Interviewer: The starting design is a 75-residue minibinder against methylated-DNA--protein-cysteine methyltransferase.

Target sequence: MTLSIEVYKKLLKVQKGKVTTYGDLAKAVGLKNGQRVIGMIMKNNPFPVIIPCHRVVKFNGEIGGYAYGEKIKSNMLSKEGITIKDGKILDFDIKKHSF

Starting binder: HMTRAELRARRAELLAEAGKLRRPMRGFVRRFFDNSINRGSTDGDEEELAEIRRAAAKVLEKIEAIARIDALLAQ

Folding the sequences together gives this model.
């Protein structure tokens, strides 16, 4: 309960045109090796788009899955100014949000 | 400082307040995905989204307060 709230609050800070990773978000809330826990919290997001779980991607810049499908995730990120090629974010290091 | 009865009353108030804030959030999400599917557009009213995100932050704060009340009631 409280952990998911902390994760959503951190994620609300990730602005349009930026992304974060499951690992970075886990670290931001004090979890070691918490990527799977973050993935479940993203899956249970009650307010998609508003709480921008589409901005959470894999550590290597692969966009990964989304509750509404990877095609919608890719389209949302592209409209936000993030270029994706073969499921990977171009200029990923520049597009990452710093916590 | 607060009695158990006062804590339960405050909890109920927080739930009701959060409920009122959540209603326009659900409507926004439904409209967003309707537009994405029917029009191929994800362009939303950025001002409306910013306001709805502020409401989301308030909902999260109220849920946190409820969790603190639940911890006190469990003592």
């Amino acid at each position: 309960m409280t952990l998911s709230i902390e994760v959503y609050k951190k994620l609300l800070k990730v602005q349009k045109g930026k992304v974060t990773t499951y690992g970075d978000l886990a670290k931001a809330v004090g979890l070691k090796n918490g990527q799977r826990v973050i993935g479940m919290i993203m899956k249970n997001n009650p307010f998609p788009v508003i709480i921008p779980c589409h901005r959470v991607v894999k550590f290597n810049g692969e966009i990964g899955g989304y509750a509404y499908g990877e095609k919608i995730k890719s389209n949302m990120l592209s409209k936000e100014g993030i270029t994706i090629k073969d499921g990977k974010i171009l200029d990923f290091d520049i597009k990452k949000h710093s916590f | 400082h607060m009695t158990r009865a006062e804590l339960r009353a405050r909890r109920a108030e927080l739930l009701a307040e959060a409920g009122k804030l959540r209603r326009p959030m659900r409507g926004f999400v439904r409209r967003f995905f309707d537009n994405s599917i029917n029009r191929g557009s994800t362009d939303g009213d950025e001002e409306e989204l910013a306001e709805i995100r502020r409401a989301a932050a308030k909902v999260l704060e109220k849920i946190e307060a409820i969790a603190r009340i639940d911890a006190l009631l469990a003592q």

How does it sit on the target?

Designer: Every structure and outcome here is computed, and none is measured. Two binder helices flank the target loop running from Phe47 to Ile50. Helix 1 also reaches the target's Tyr68 and Met76, while helix 2 lies along the target helix carrying Ile5, Tyr8 and Lys9. Each variant is compared with the reference, the best design so far.

Interviewer: In helix 1, binder Arg22 rests on target Phe47, and binder Phe28 on target Ile50. Which way does affinity move with R22E+F28L?

Designer: Sharply downward in the prediction, with no reliable pose. A reversed charge or a lost ring could unsettle the packing on the loop, but the two effects cannot be separated.

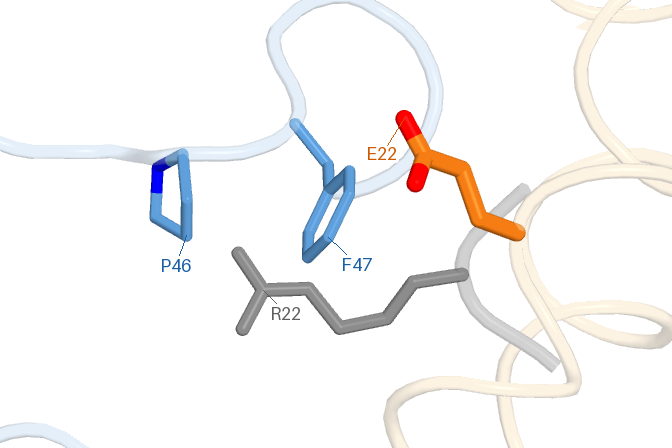
R22E overlaid on the reference pose, with the old side chain gray, the new one orange, and target Pro46 and Phe47 blue. Only one of the repeated predictions is pictured each time, with dashes for its possible hydrogen bonds; a bond that most other predictions lack is treated as absent in the text.

Interviewer: Binder Met25, in helix 1, touches target Phe47 and Ile50. How would M25W change engagement?

Designer: Predicted engagement weakens greatly, and the binder cannot be placed with confidence. A bulky, rigid indole may be harder to accommodate here than flexible methionine.

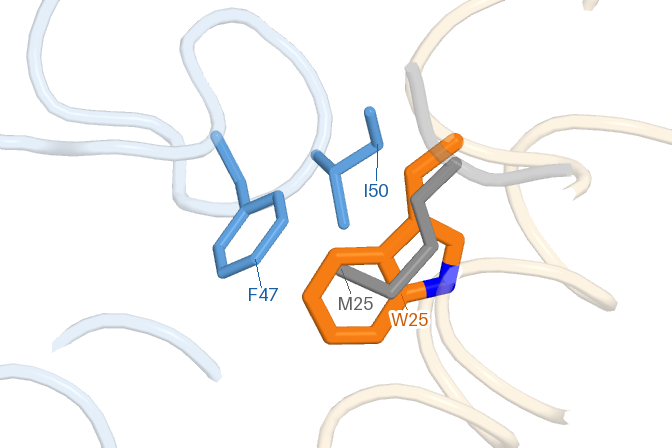
M25W beside target Phe47 and Ile50.

Interviewer: In helix 2, binder Arg53 lies against target Ile50 and hydrogen-bonds to the backbone there and at Val49, despite the target's nearby Arg55. Binder Glu64 touches target Ile5 and pairs with its Lys9. True or false: R53I+E64D strengthens binding.

Designer: False; predicted binding gets weaker. Ile53 only grazes target Leu12 and Ile50, and binder Leu49 leaves Ile50. Asp64 touches target Met1 and Ile5 and hydrogen-bonds to the Thr2 backbone, but the salt bridge is gone. Losing that bridge or arginine's hydrogen bonds may be the cost.

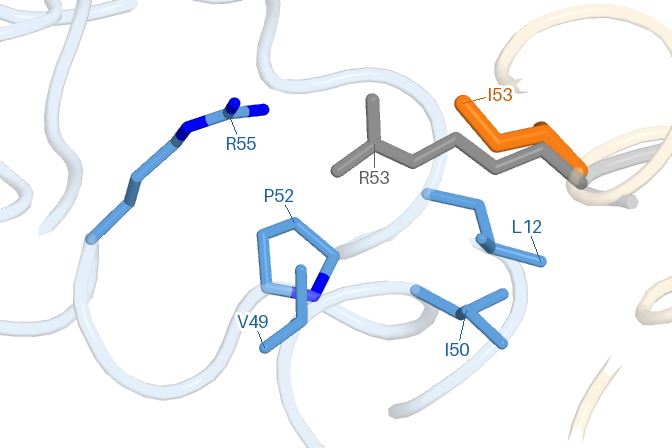
R53I among target Leu12, Val49, Ile50, Pro52 and Arg55.

Interviewer: Binder Arg22 meets target Phe47, and binder Leu49, in helix 2, meets target Ile50. Does R22H+L49V bind more tightly or more loosely than the reference?

Designer: Far more loosely, as modelled, with no dependable pose. Both replacements are shorter and might fall short of the loop, though neither can be singled out.

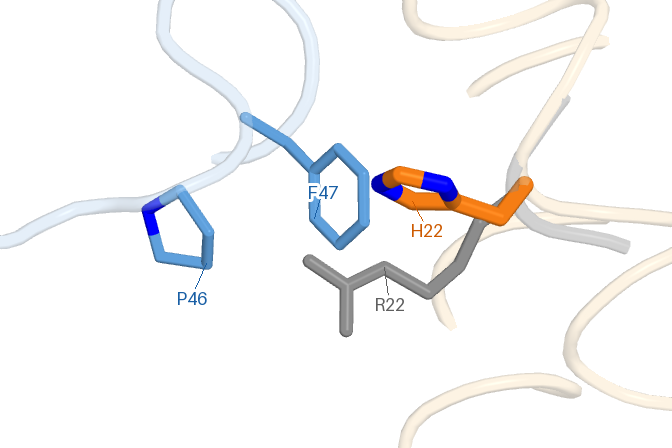
R22H near target Pro46 and Phe47.

Interviewer: In helix 1, binder Arg26 brushes target Phe47, while binder Phe32 sits against target Val49 and Met76. Is R26I+F32R predicted to be the better binder?

Designer: No, predicted far worse, and its placement is uncertain. Putting a charge between two hydrophobic side chains is a plausible cause, although R26I may contribute.

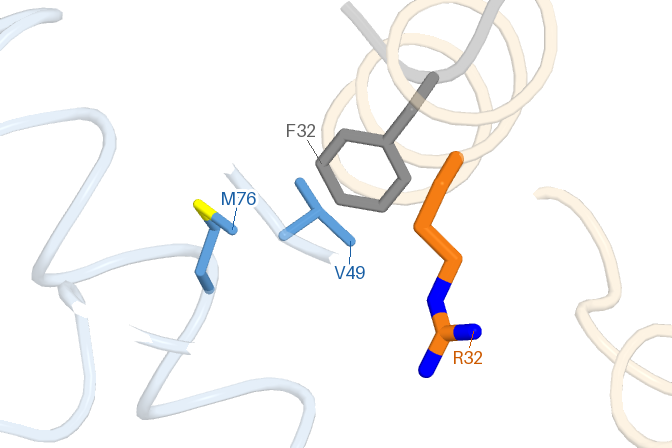
F32R beside target Val49 and Met76.

Interviewer: Binder Phe33, in helix 1, contacts target Pro48, Val49 and Tyr68, and binder Glu64 meets target Ile5 and Lys9. Is F33Q+E64W favourable for binding?

Designer: No, it is predicted to be strongly unfavourable, with no trustworthy pose. Tryptophan cannot keep the salt bridge to Lys9, but the change at position 33 could matter too.

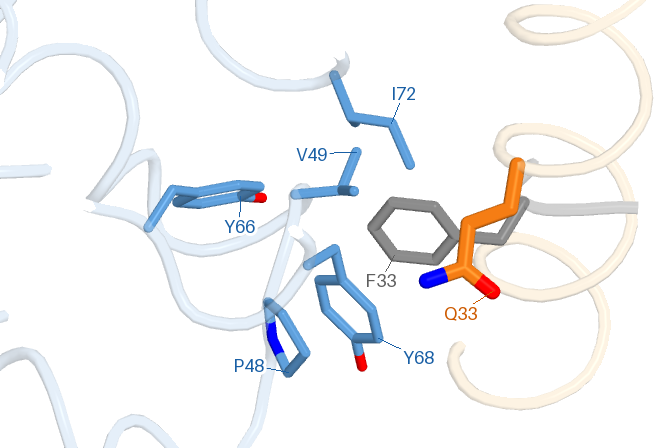
F33Q among target Pro48, Val49, Tyr66, Tyr68 and Ile72.

Interviewer: Where does affinity go with F33N, which replaces that same ring against target Pro48, Val49 and Tyr68?

Designer: Downward, by prediction. Asn33 touches and hydrogen-bonds to Tyr68 but leaves the other two, and binder Val29 also loses target Pro48. The new bond apparently fails to offset the loosened packing in this design.

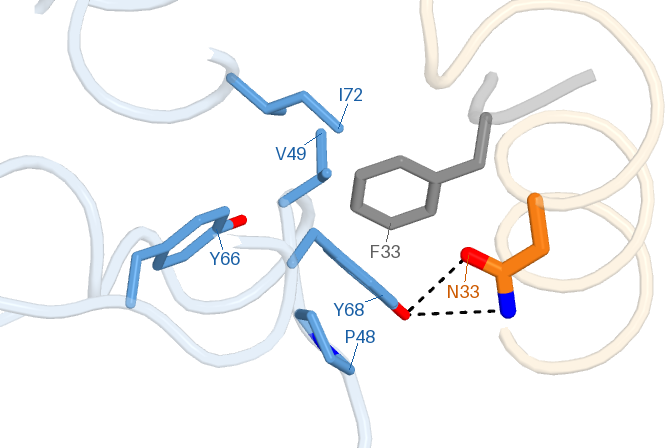
F33N with target Pro48, Val49, Tyr66, Tyr68 and Ile72.

Interviewer: Binder Phe32 spans target Val49 and Met76. What does F32V do to engagement?

Designer: It greatly weakens predicted engagement and leaves no convincing pose. Valine is still hydrophobic, so this single mutation suggests that the position needs phenylalanine's size and reach as well.

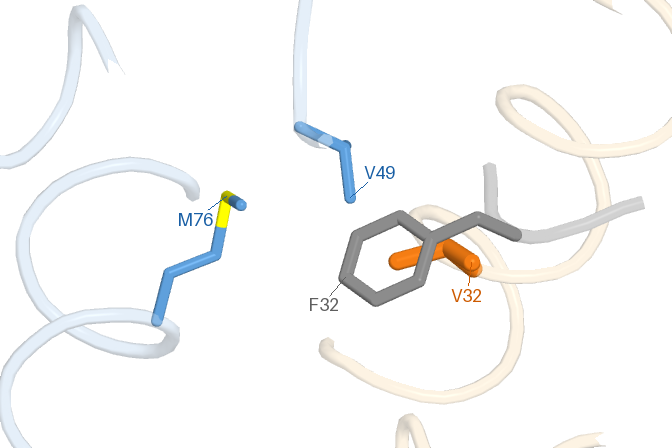
F32V beside target Val49 and Met76.

Interviewer: Binder Phe28 covers target Ile50, and binder Ile63, in helix 2, touches target Ile5. True or false: F28N+I63V strengthens binding.

Designer: False; computed binding is much weaker, and the pose is unresolved. A small amide seems a poor partner for Ile50, but the accompanying I63V prevents firm attribution.

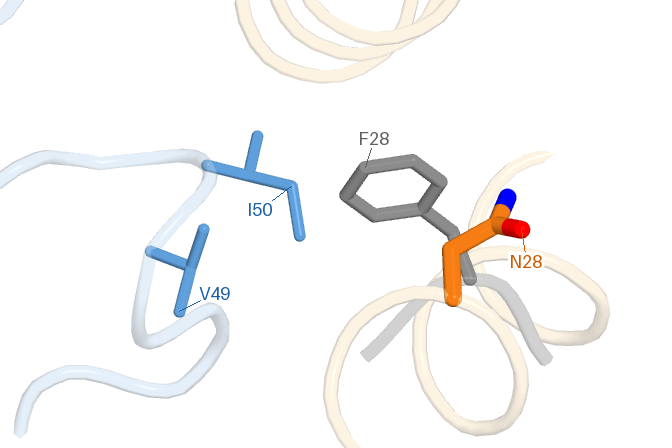
F28N next to target Val49 and Ile50.

Interviewer: Binder Met25 rests on target Phe47 and Ile50, and binder Glu46, in helix 2, forms a salt bridge with target Lys16. Is M25W+E46Y tighter or looser?

Designer: Looser, in the prediction. Trp25 keeps both partners, Tyr46 lies against target Lys16 and Glu80, and binder Arg53 and Ala56 gain target Pro52 and Leu12, respectively. However, binder Phe28 loses target Ile50, and binder Val29 and Phe33 lose target Pro48. As M25W also fares poorly alone, its bulk may be disturbing helix 1's fit.

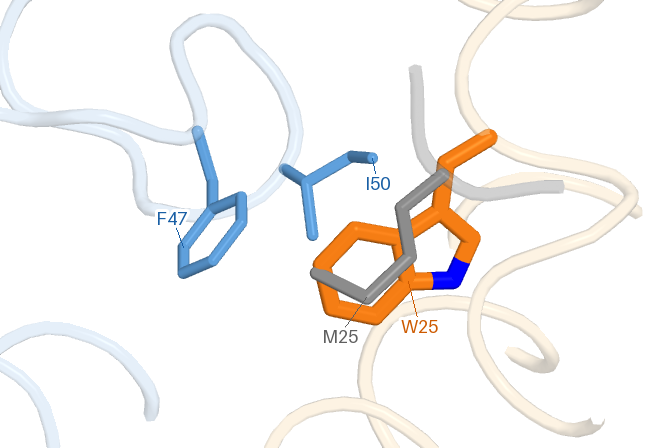
M25W against target Phe47 and Ile50.

Interviewer: Binder Leu60, in helix 2, nestles among target Ile5, Tyr8 and Lys9. Is L60Q predicted to bind better?

Designer: No, far worse, with no credible pose. Leucine probably fills a nonpolar patch where glutamine's amide would give up water without finding partners. The starting design remains the reference.

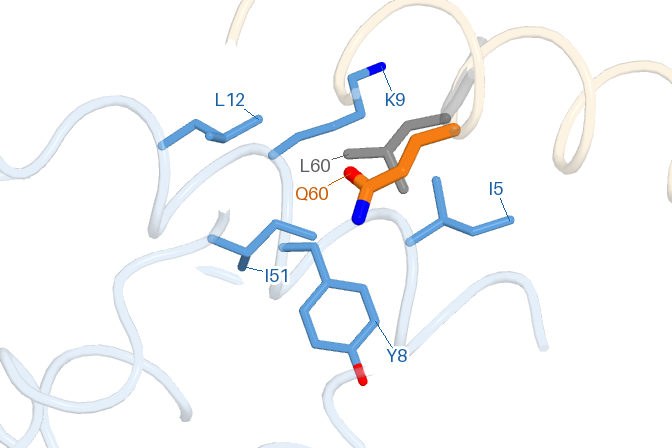
L60Q overlaid on the reference pose, with target Ile5, Tyr8, Lys9, Leu12 and Ile51.

Interviewer: Binder Ile52, in helix 2, touches target Ile50. Is I52M a favourable change?

Designer: Yes, strongly favourable in the prediction, and it becomes the reference. Met52 still meets Ile50, and binder Phe33 gains target Tyr66. An unbranched, flexible chain may let the helices settle better around the loop, though the contacts alone hardly explain so large a gain.

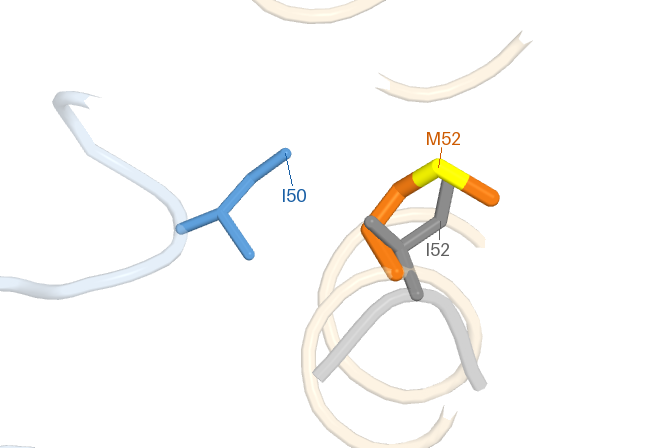
I52M beside target Ile50.

Interviewer: Binder Val29, in helix 1, now contacts target Phe47, Pro48 and Ile50, while Ser41 in the binder's loop skims target Lys79. Which way does V29M+S41M move affinity?

Designer: Predicted affinity stays about level, so neither mutation is kept. Met29 has the same partners, and Met41 has no lasting one. Binder Ile37 gains target Ile72 and, through its backbone, a hydrogen bond to target Asn75, while binder Phe33 loses target Pro48 and Tyr66. These shifts may cancel.

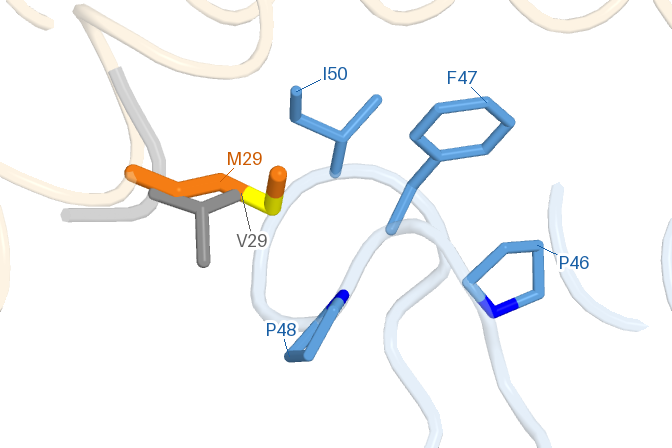
V29M among target Pro46, Phe47, Pro48 and Ile50.

Interviewer: How would S41N alter engagement, given that serine's glancing contact with target Lys79?

Designer: Modelled engagement is essentially unchanged, and the reference stands. Asn41 makes no persistent contact, suggesting that this position contributes little.

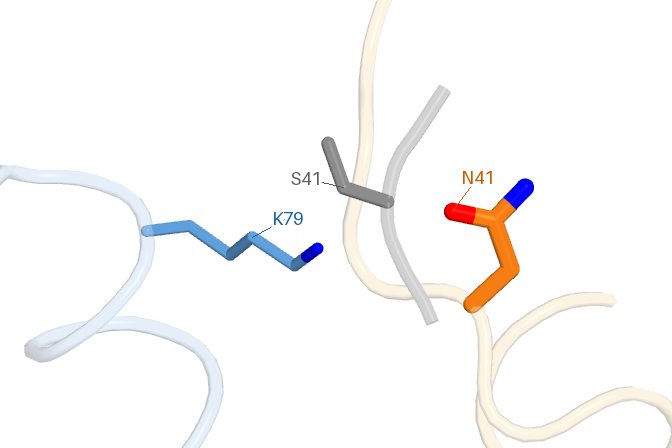
S41N near target Lys79.

Interviewer: Binder Phe33 lies among target Pro48, Val49, Tyr66, Tyr68 and Ile72 in this comparison. True or false: F33M strengthens binding.

Designer: False; predicted binding is about the same, and the mutation is not carried forward. Met33 keeps only Tyr68, so the ring's broad contacts seem to be worth less than they look.

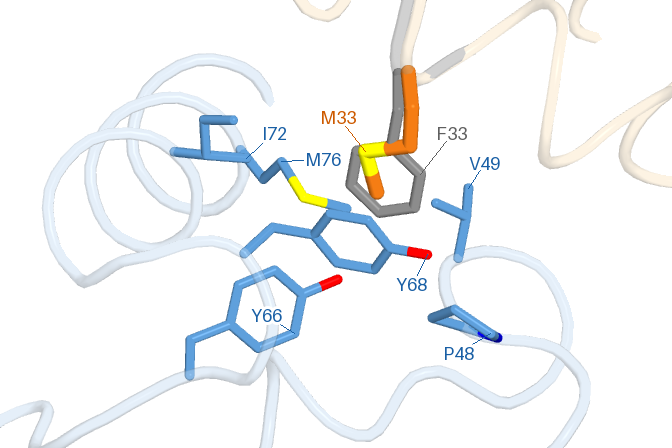
F33M among target Pro48, Val49, Tyr66, Tyr68, Ile72 and Met76.

Interviewer: Binder Arg22 leans on target Phe47, and binder Ile63 on target Ile5. Does R22M+I63Q bind more tightly or more loosely?

Designer: More tightly, as computed, and both mutations join I52M in the reference. Each new residue keeps its predecessor's partner, so the contacts do not explain the gain. Methionine may suit the aromatic ring, but neither mutation can take the credit alone.

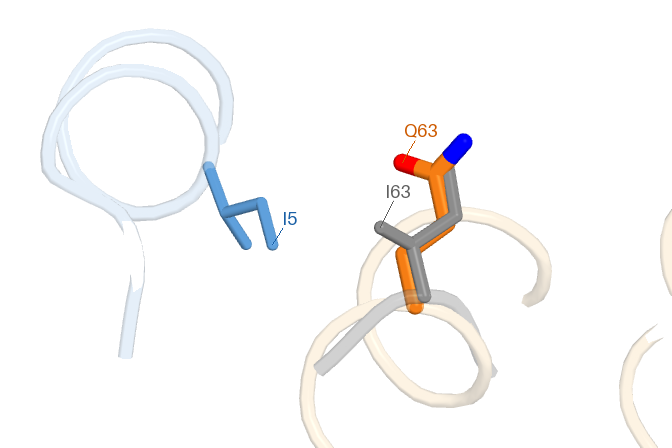
I63Q beside target Ile5.

Interviewer: Binder Phe33 here touches target Pro48, Val49, Tyr66 and Tyr68, while Gly44 in the binder's loop has no stable contact. Is F33E+G44V predicted to be the better binder?

Designer: Yes, predicted better, and it becomes the reference. Glu33 retains only Tyr68, and Val44 grazes target Val49. Binder Phe28 gains target Val49, and binder Phe32 gains target Tyr68 and Ile72. Better seating of those rings may be the benefit, whichever mutation brings it about.

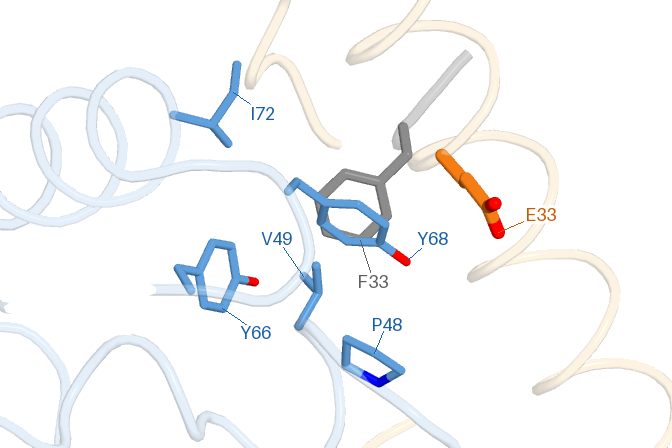
F33E with target Pro48, Val49, Tyr66, Tyr68 and Ile72.

Interviewer: Binder Ala57, in helix 2, only just reaches target Leu12. Is A57L favourable?

Designer: It is predicted to be neutral, so alanine stays. Leu57 rests on target Lys9, and binder Glu64 picks up target Ile5, but the added contacts bring no evident benefit.

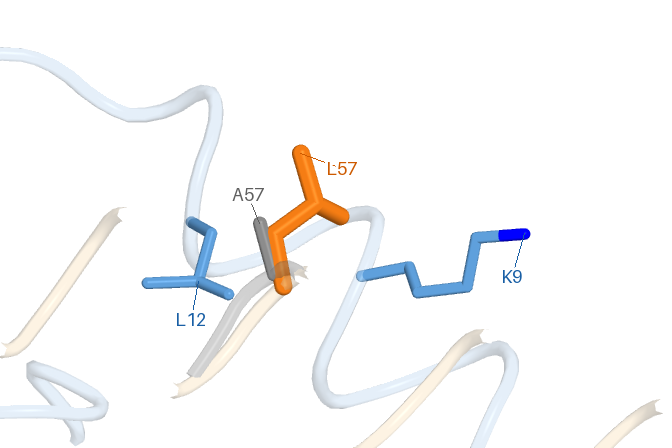
A57L near target Lys9 and Leu12.

Interviewer: Binder Met22 touches target Phe47. Thr42, in the binder's loop, sits against target Ile72 and Met76 and hydrogen-bonds to its Lys79. Which direction does affinity take with M22F+T42W?

Designer: Downward, by prediction. Phe22 keeps Phe47, but Trp42 merely brushes Lys79. Binder Phe32 loses target Ile72, although binder Glu33 gains a hydrogen bond to target Tyr68. Losing threonine's compact fit and hydrogen bond is a likely cost, with M22F's share unknown.

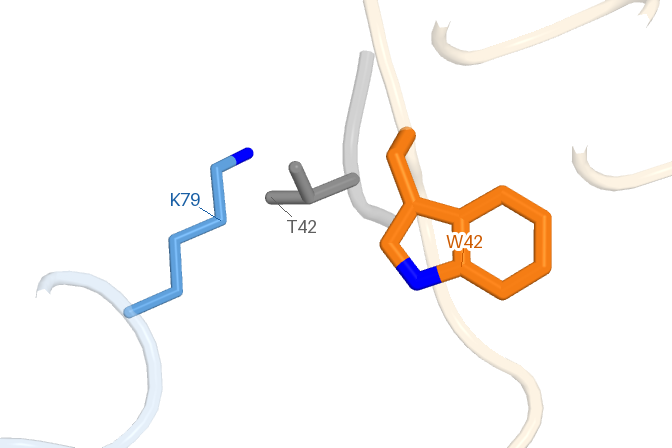
T42W near target Lys79, with the reference binder overlaid on the variant's pose.

Interviewer: Which design comes out best overall?

Designer: The one carrying R22M+F33E+G44V+I52M+I63Q, which is predicted to bind far better than the start and has a confidently modelled interface.

Its sequence: HMTRAELRARRAELLAEAGKLMRPMRGFVRRFEDNSINRGSTDVDEEELAEMRRAAAKVLEKQEAIARIDALLAQ

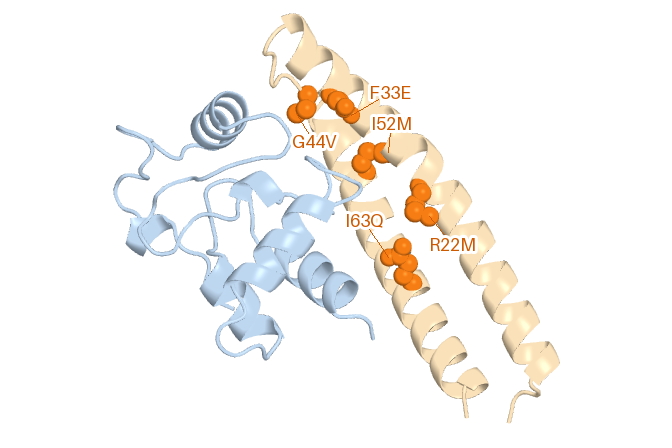
The final complex, with the target pale blue, the binder pale orange and side chains that differ from the start as orange spheres.

Interviewer: What does this target want from a binder?

Designer: The predictions favour hydrophobic cover for the target's loop from Phe47 to Ile50, supplied by binder Met22, Met25, Phe28, Val29, Leu49 and Met52, with Arg53 hydrogen-bonding to the loop's backbone. Single mutations give the clearest support to flexible Met52 on target Ile50, large Phe32 across target Val49, Tyr68, Ile72 and Met76, and nonpolar Leu60 against target Ile5, Tyr8 and Lys9. At the edges, the best design offers polar partners to the target's lysines: binder Thr42 and Asp43 for Lys79, and binder Glu64 for Lys9.

Binder positions 29, 41 and 57 tolerate the replacements tried, and Gln63 is accepted alongside Met22. Position 33 can take methionine, or glutamate alongside Val44, although asparagine fares worse in the starting design. The predictions argue against tryptophan at 25, a small side chain at 32 and a polar one at 60. Less certainly, because those mutations come in pairs, they also discourage giving up Phe28, Thr42 or Arg53.